Designing a minibinder against a Protofrankia GrpB family protein

Our target is a GrpB family protein from Protofrankia, or possibly one domain of it. The site spans several strands and their adjoining loops, mixing hydrophobic side chains with histidines and charged residues.

Target sequence: MTRGPELIGGVEHRVIQVVDYDPAWPVRFQAERGRIEAALGSRARRVAHIGSTSVPGLAAKPIVDIQVSVPDLEDEPGYVAPLEAAGYRLRVWAAEHRMVRTPDLAVHVHICPVDR

Starting binder, 67 residues: NLIEYLRRELERFEREFPDSPEIAETVKGFLELLEEVKDEEEAAEFYEDAIGVLIVMMNRYLERKAQ

Here is the predicted structure of the unmutated complex.
Amino acid sequence: MTRGPELIGGVEHRVIQVVDYDPAWPVRFQAERGRIEAALGSRARRVAHIGSTSVPGLAAKPIVDIQVSVPDLEDEPGYVAPLEAAGYRLRVWAAEHRMVRTPDLAVHVHICPVDR
Amino acid sequence: NLIEYLRRELERFEREFPDSPEIAETVKGFLELLEEVKDEEEAAEFYEDAIGVLIVMMNRYLERKAQ
Repeated sequence: MTRGPELIGGVEHRVIQVVDYDPAWPVRFQAERGRIEAALGSRARRVAHIGSTSVPGLAAKPIVDIQVSVPDLEDEPGYVAPLEAAGYRLRVWAAEHRMVRTPDLAVHVHICPVDR
Repeated sequence: NLIEYLRRELERFEREFPDSPEIAETVKGFLELLEEVKDEEEAAEFYEDAIGVLIVMMNRYLERKAQ
């Protein structure tokens, strides 16, 4: 039903391999953090590098995961439209969670509600 | 194979977090979407999108429970 999770664009093909730690991953995070903060302004309550690429020295799939907390997840025009204007594309819709990603598929941005 | 691995992981999330309706509904929906996955490349992409989302949901659930 419309209440279950959706993969916007449907199931895709991608070859993804674990690679040695790449010190460019935290550099990419900082660039995307700046882009997210510029797009969302005060709605970007927290922007954090998460997942395996946030662990120095750890081999990982080369996808930088970022967690962004917003004050009202149900106000999608407040964050989806600005993020899409900044070049992200909505990929996952789920209860209490949205995920947008970069067109090069190297960055997944997880949008969550703030807790307290 | 990776598809079977994904199904078992999704079912595990459902069993281990029975008092989170958000996780339960998301797992149910991802299990339905997994039926559309045909091969290992689709499974790899599905893993990155679906399991990543569930891990973030799980971490938020555990943070709330610890409070």

The binder meets this site mainly through helix 3, with help from helix 2 and the loop between them. All structures here, and all verdicts on whether binding rises, falls or holds, are computed rather than measured. Each trial makes one or two swaps in the template, meaning the best binder so far, and is compared with it.

1. Can you comment on whether E42→D favours or disfavours binding to the target? Prediction: It disfavours binding. On binder helix 3, E42 rests against target V11 and H13. Aspartate keeps the charge but is one carbon shorter and reaches only V11, while binder V37 loses its own contact with that valine. Losing H13 may be part of the cost, which a new hydrogen bond from binder R64 to the backbone of target R116 does not repay.

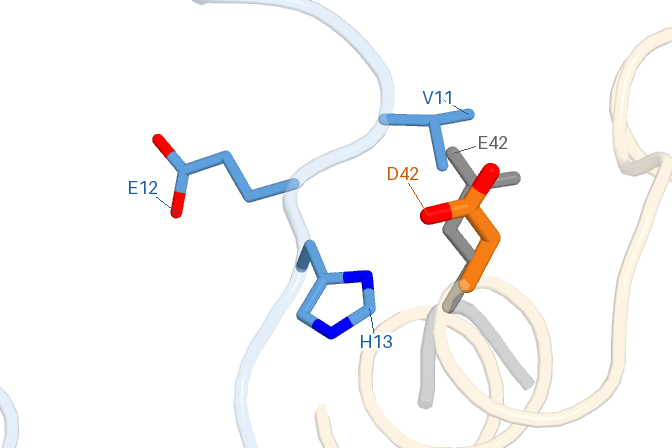
E42→D beside target V11, E12 and H13, with the old side chain gray, the new one orange and target residues blue. Throughout, dashed lines are the polar contacts of just the one model drawn; the discussion ignores those that don't recur across predictions.

2. What is the expected affinity change for the E42→L variant? Prediction: A decrease. Leucine offers a purely hydrophobic side chain where glutamate meets target V11 and H13. The variant cannot be placed reliably on the target, so a need for polarity here is only a guess. We keep E42.

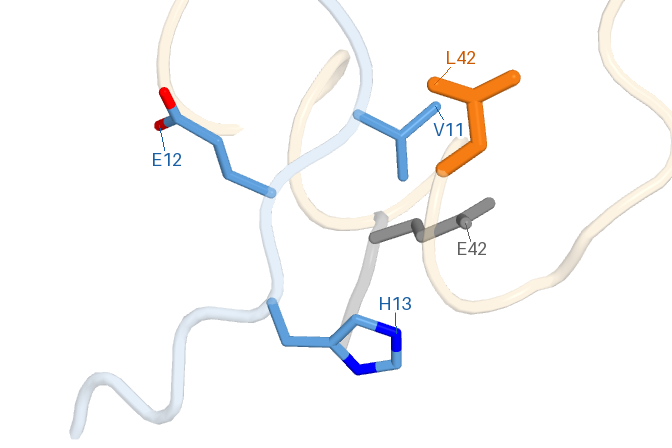
E42→L with target V11, E12 and H13.

3. Is E48→H favourable or unfavourable for binding? Prediction: Unfavourable. On helix 3, binder E48 lies against target I16, K61 and I63 and forms a salt bridge with the lysine. Histidine keeps the same neighbours but, being mostly uncharged, gives up the bridge. Since the packing survives, the charge pair is the likely difference.

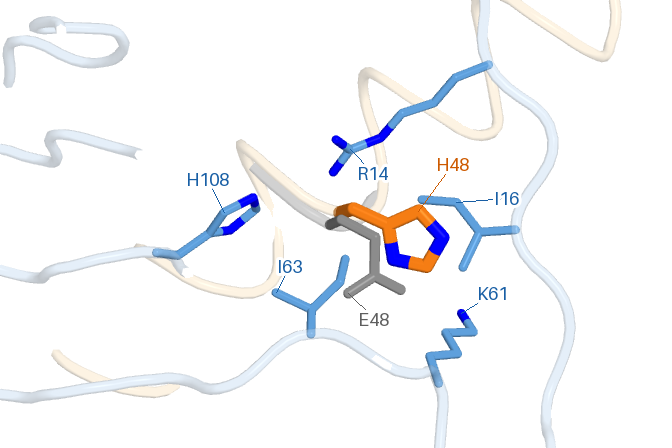
E48→H among target residues including I16, K61 and I63.

4. In your view, is the R60→M variant a gain or a loss for binding? Prediction: Seemingly a loss. Late in helix 3, binder R60 touches target C112 and P113, hydrogen-bonds to the P113 backbone and pairs with target D115. Methionine preserves only the packing, and binder E48 also loses its packing against target K61. Arginine's charged tip apparently supplies something a hydrophobic chain cannot.

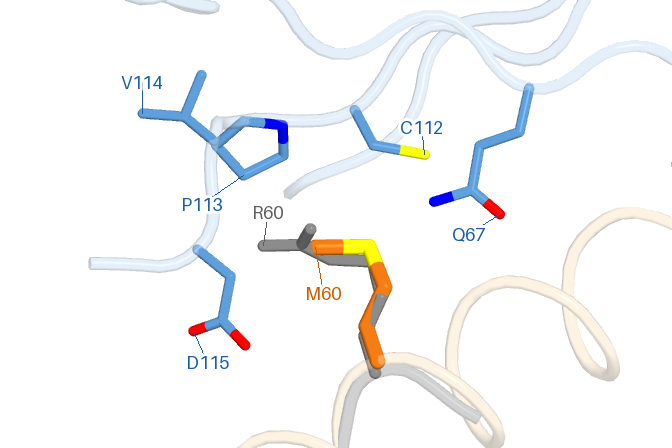
R60→M near target C112, P113 and D115.

5. Does F30→I favour or disfavour binding to the target? Prediction: It strongly disfavours binding. On helix 2, binder F30 sits against target P5, and aromatic rings often pair well with proline. The isoleucine variant yields no trustworthy arrangement to inspect. The ring may support that contact, the binder's own fold, or both.

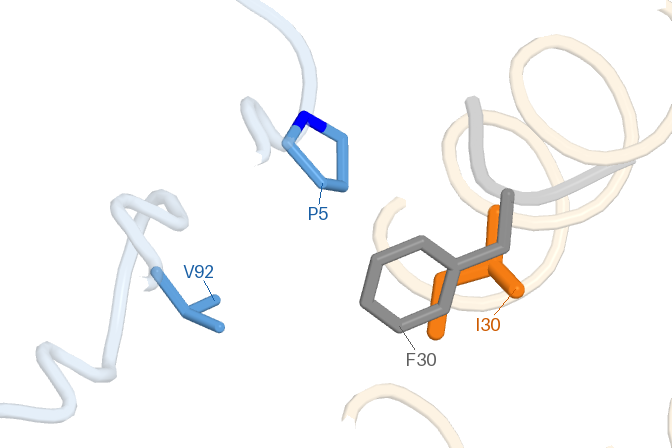
F30→I with target P5 and V92.

6. What affinity change should we expect from E41→Y? Prediction: None to speak of. Early in helix 3, binder E41 touches target H13 and V15. Tyrosine does likewise, and its backbone gains a hydrogen bond to the backbone of target R14. That bond needs no particular side chain and brings no evident advantage here, so the template stays.

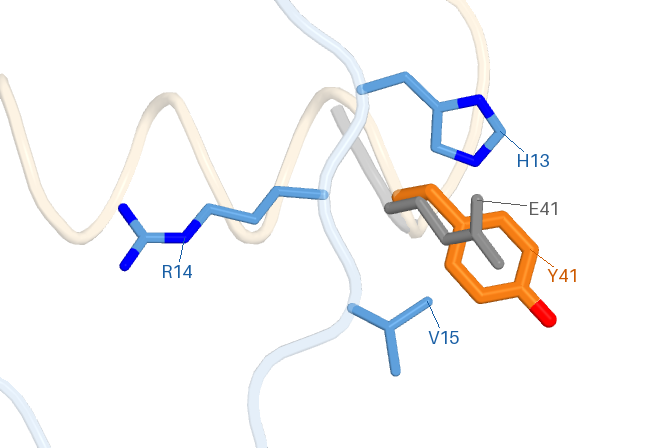
E41→Y alongside target H13, R14 and V15.

7. Would you call E45→G favourable or unfavourable for binding? Prediction: Favourable. On helix 3, binder E45 forms salt bridges with target R14, R91 and R101, but also presses against the like-charged target E12. Glycine only grazes E12 and R14. Meanwhile, binder E41 gains a backbone hydrogen bond with target R14, and binder D49 comes near target E12. Relief from crowding or repulsion at position 45 may outweigh the lost bridges. G45 enters the template.

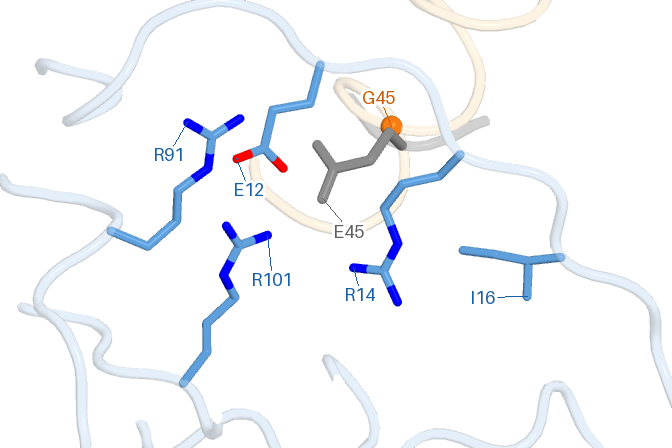
E45→G amid target E12, R14, R91 and R101.

8. Would you kindly tell me whether D49→P is a gain or a loss for binding? Prediction: Seemingly a loss. Binder D49, within helix 3, forms a salt bridge with target R91 and touches M99. Proline trades these for target L7, and binder E48 loses its bridge to target K61. New packing by binder E25 and A44 does not compensate. The missing charge pairs probably matter, and proline may also distort the helix.

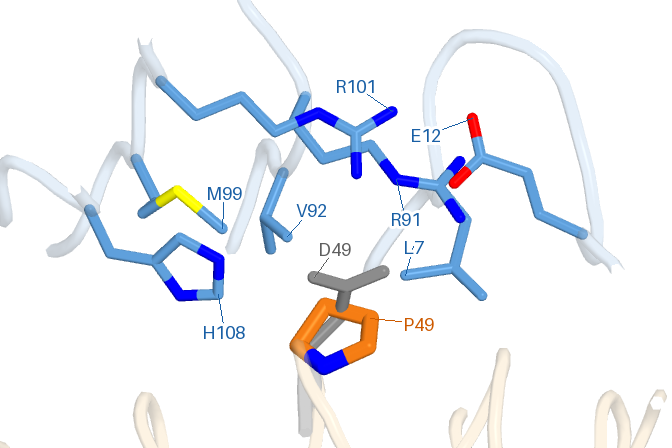
D49→P with target L7, R91, M99 and their neighbours.

9. Do E36→Q and E41→N together favour or disfavour binding? Prediction: They do neither. On binder helix 2, position 36 hardly reaches target V11 as either residue. N41 retains the packing against target H13 and the backbone bond to R14, although binder positions 41 and 42 both lose hydrogen bonds to that histidine. The two acidic charges look dispensable as a pair, but neither swap is adopted.

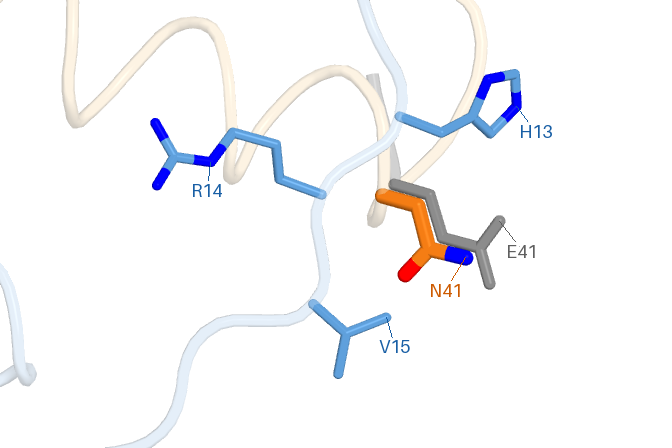
E41→N beside target H13, R14 and V15.

10. What is the expected affinity change for the P18→A variant? Prediction: An increase. This binder loop position has no lasting contact with the target before or after. Elsewhere, binder V53 gains packing against target M99, and binder E63 is no longer close to the like-charged target D115. A more flexible loop might let the helices settle differently, but no direct contact explains the result. A18 joins G45 in the template.

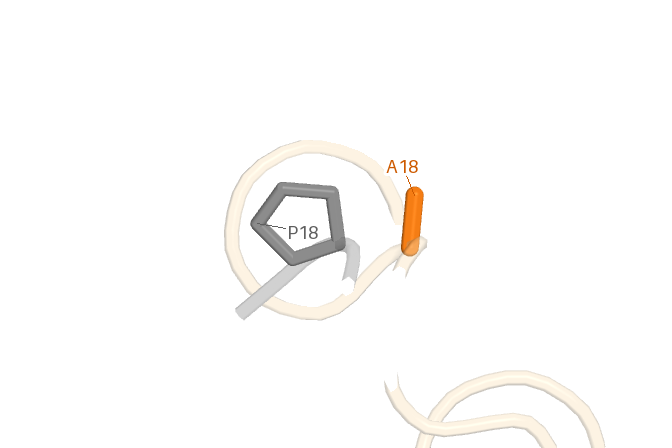
P18→A, with no target residue near enough to be drawn.

11. Is the combination of D49→W and R64→K favourable or unfavourable for binding? Prediction: Strongly unfavourable. Both swaps lie on helix 3. In this template, binder D49 pairs with target R91 and R101, whereas tryptophan leans on target L7 and V92. Binder R64 only brushes target D115, while K64 meets target R116. Binder T26 and F46 also lose target P5 and L7, respectively. A bulky ring replacing an acid beside arginines is a plausible culprit, though the swaps are not tested separately.

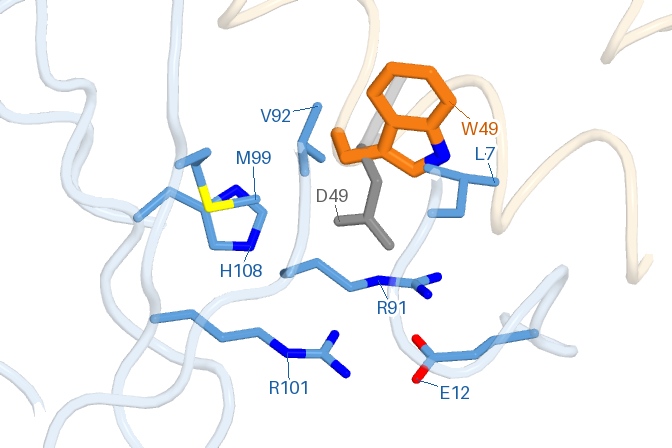
D49→W among target L7, R91, V92 and R101.

12. Would you count V53→E as a gain or a loss for binding? Prediction: Seemingly a loss. On helix 3, binder V53 nestles against target V92, H97 and M99. Glutamate adds hydrogen bonds to target H97 and H110 but leaves M99, and binder E48 loses packing with target I16 and K61. Taking a charge out of water and into this partly hydrophobic patch may cost more than the new bonds return.

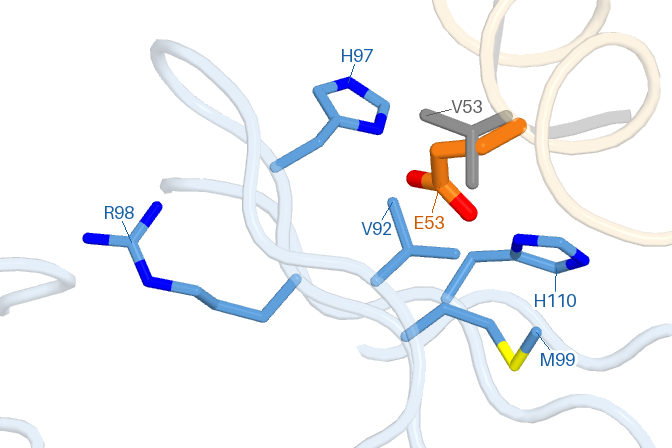
V53→E with target V92, H97, M99 and H110.

13. Can you say whether E42→S favours or disfavours binding? Prediction: It does neither. Binder E42 now touches target V11 and H13 and hydrogen-bonds to the histidine. Serine sheds the packing but keeps the bond. Recall that aspartate, on an earlier template, loses touch with H13, so a polar contact may count for more here than size or charge. The template retains E42.

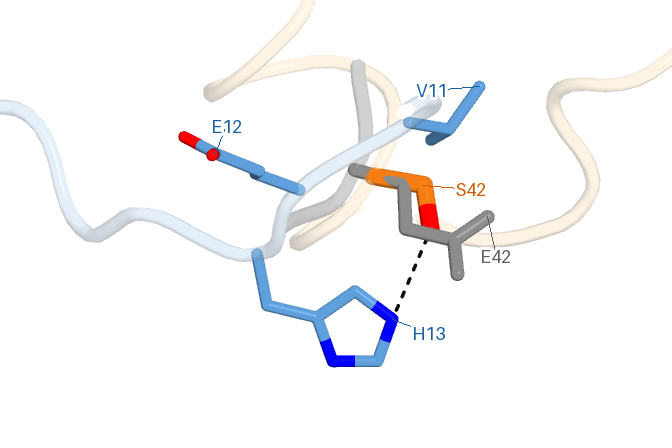
E42→S next to target V11, E12 and H13.

14. What affinity change do you expect from G29→V with F46→I? Prediction: A large decrease. On helix 2, binder G29 scarcely meets target P5, while valine presses against G4 and P5. On helix 3, binder F46 contacts target L7, while isoleucine contacts V11. Binder F30 and L33 take up target L7, but binder V37 and E48 lose target V11 and I16, respectively. This suggests a broad shift in packing that we cannot assign to either swap.

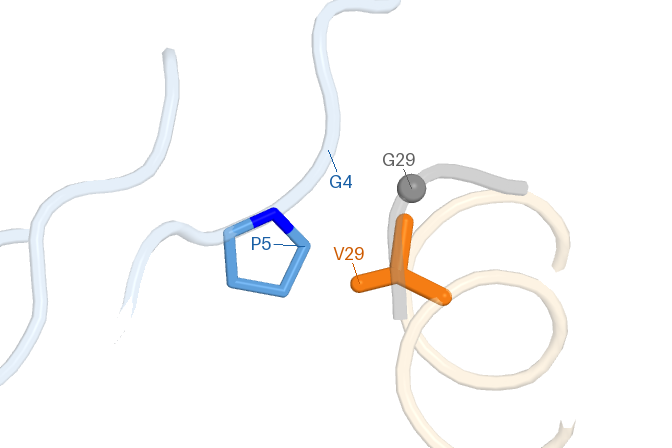
G29→V beside target G4 and P5.

15. Are G29→N and A50→R, taken together, favourable or unfavourable for binding? Prediction: Strongly unfavourable. Binder G29 on helix 2 and A50 on helix 3 only skim target P5 and L7, respectively. No dependable placement emerges for the variant, so we cannot read its contacts. Larger polar side chains may lack room, but either swap could be responsible.

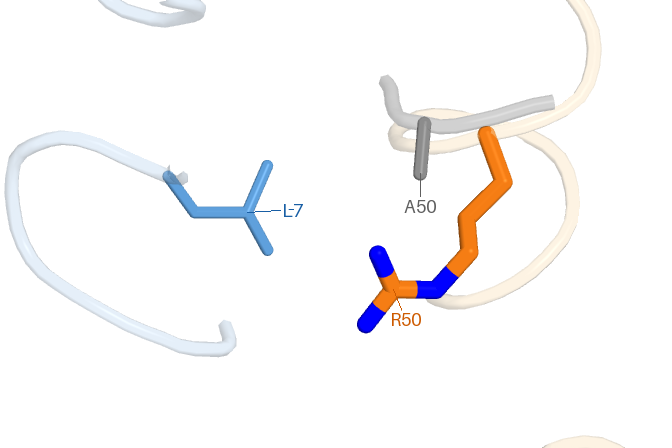
A50→R with target L7.

16. In your view, is E22→V with D39→T a gain or a loss for binding? Prediction: Seemingly a gain. On helix 2, binder E22 sits against target E96, acid beside acid. Valine removes that repulsion and packs against both A95 and E96 of the target. Binder loop position 39 makes only glancing contact with target H13 either way. The contacts point towards V22, but no variant isolates it, and both swaps enter the template.

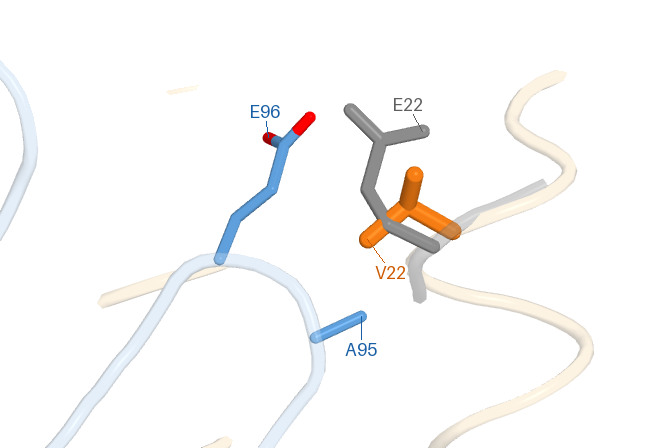
E22→V beside target A95 and E96.

17. Does pairing E36→Y with M57→L favour or disfavour binding? Prediction: It strongly disfavours binding. Binder position 36 remains at the fringe of target V11. On helix 3, binder M57 lies against target H97, whereas leucine meets E96 instead. Binder D49 also loses its salt bridges to target R14 and R101 and its contact with M99. Branched leucine may reseat the helix, although we cannot rule out the tyrosine.

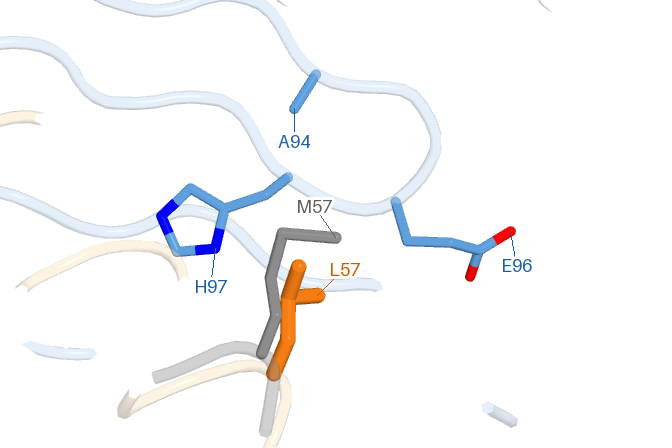
M57→L near target A94, E96 and H97.

18. What is the expected affinity change for the A50→M variant? Prediction: A large decrease. Binder A50 lightly touches target L7, yet the longer methionine finds no stable target contact. Binder L33 gains target P5, but binder D49 loses its bridge to target R14 and binder V53 parts from target M99. The added bulk probably disturbs how its neighbours on helix 3 sit. We keep A50.

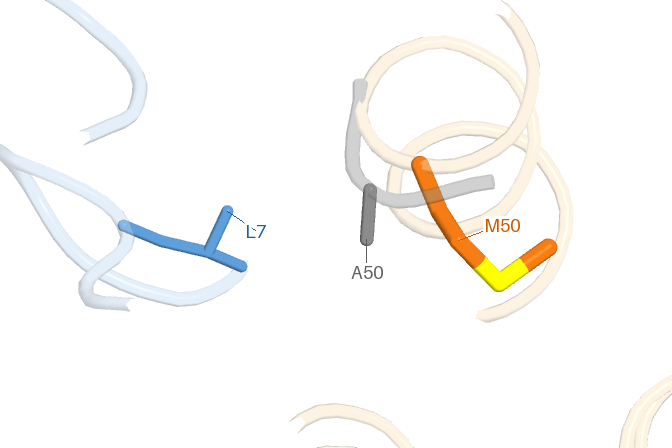
A50→M with target L7.

The best design overall is the template from trial 16, carrying P18→A, E22→V, D39→T and E45→G. It is predicted to bind far better than the starting design, and its interface is modelled with confidence.

Final sequence: NLIEYLRRELERFEREFADSPVIAETVKGFLELLEEVKTEEEAAGFYEDAIGVLIVMMNRYLERKAQ

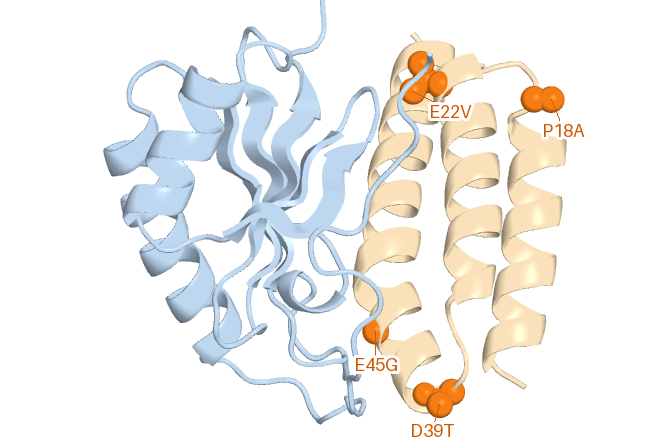
The whole final complex, with the target pale blue, the binder pale orange and side chains that differ from the start as orange spheres.

So what does this target want? Along binder helix 3, the predictions favour acids at 48, for target K61, and at 49, for target R14, R91 and R101. They favour arginine at 60, which hydrogen-bonds to the backbone of target P113. Between these, hydrophobic binder residues V53, V56 and M57 cover the patch around target H97, although position 56 is untested. Aromatic binder residues F30 and F46 meet target P5 and L7, with clearer evidence for F30, which is swapped alone.

The predictions also favour small residues, namely glycine at binder position 45 and alanine at 50 and at loop position 18. Valine at 22, facing target A95 and E96, is favoured in company with threonine at 39. Binder position 41 appears tolerant, while 42 accepts glutamate or serine but fares worse with aspartate or leucine.

The modelled results argue against an acid at binder position 45 or 53, proline at 49, bulk at 50, and removing the charge at 48 or 60. Paired swaps cast less certain doubt on an acid at 22, larger residues at 29, isoleucine at 46, tryptophan at 49 and leucine at 57. Above all, the predictions favour charges that suit their whole neighbourhood, since even a residue rich in salt bridges can be worth giving up.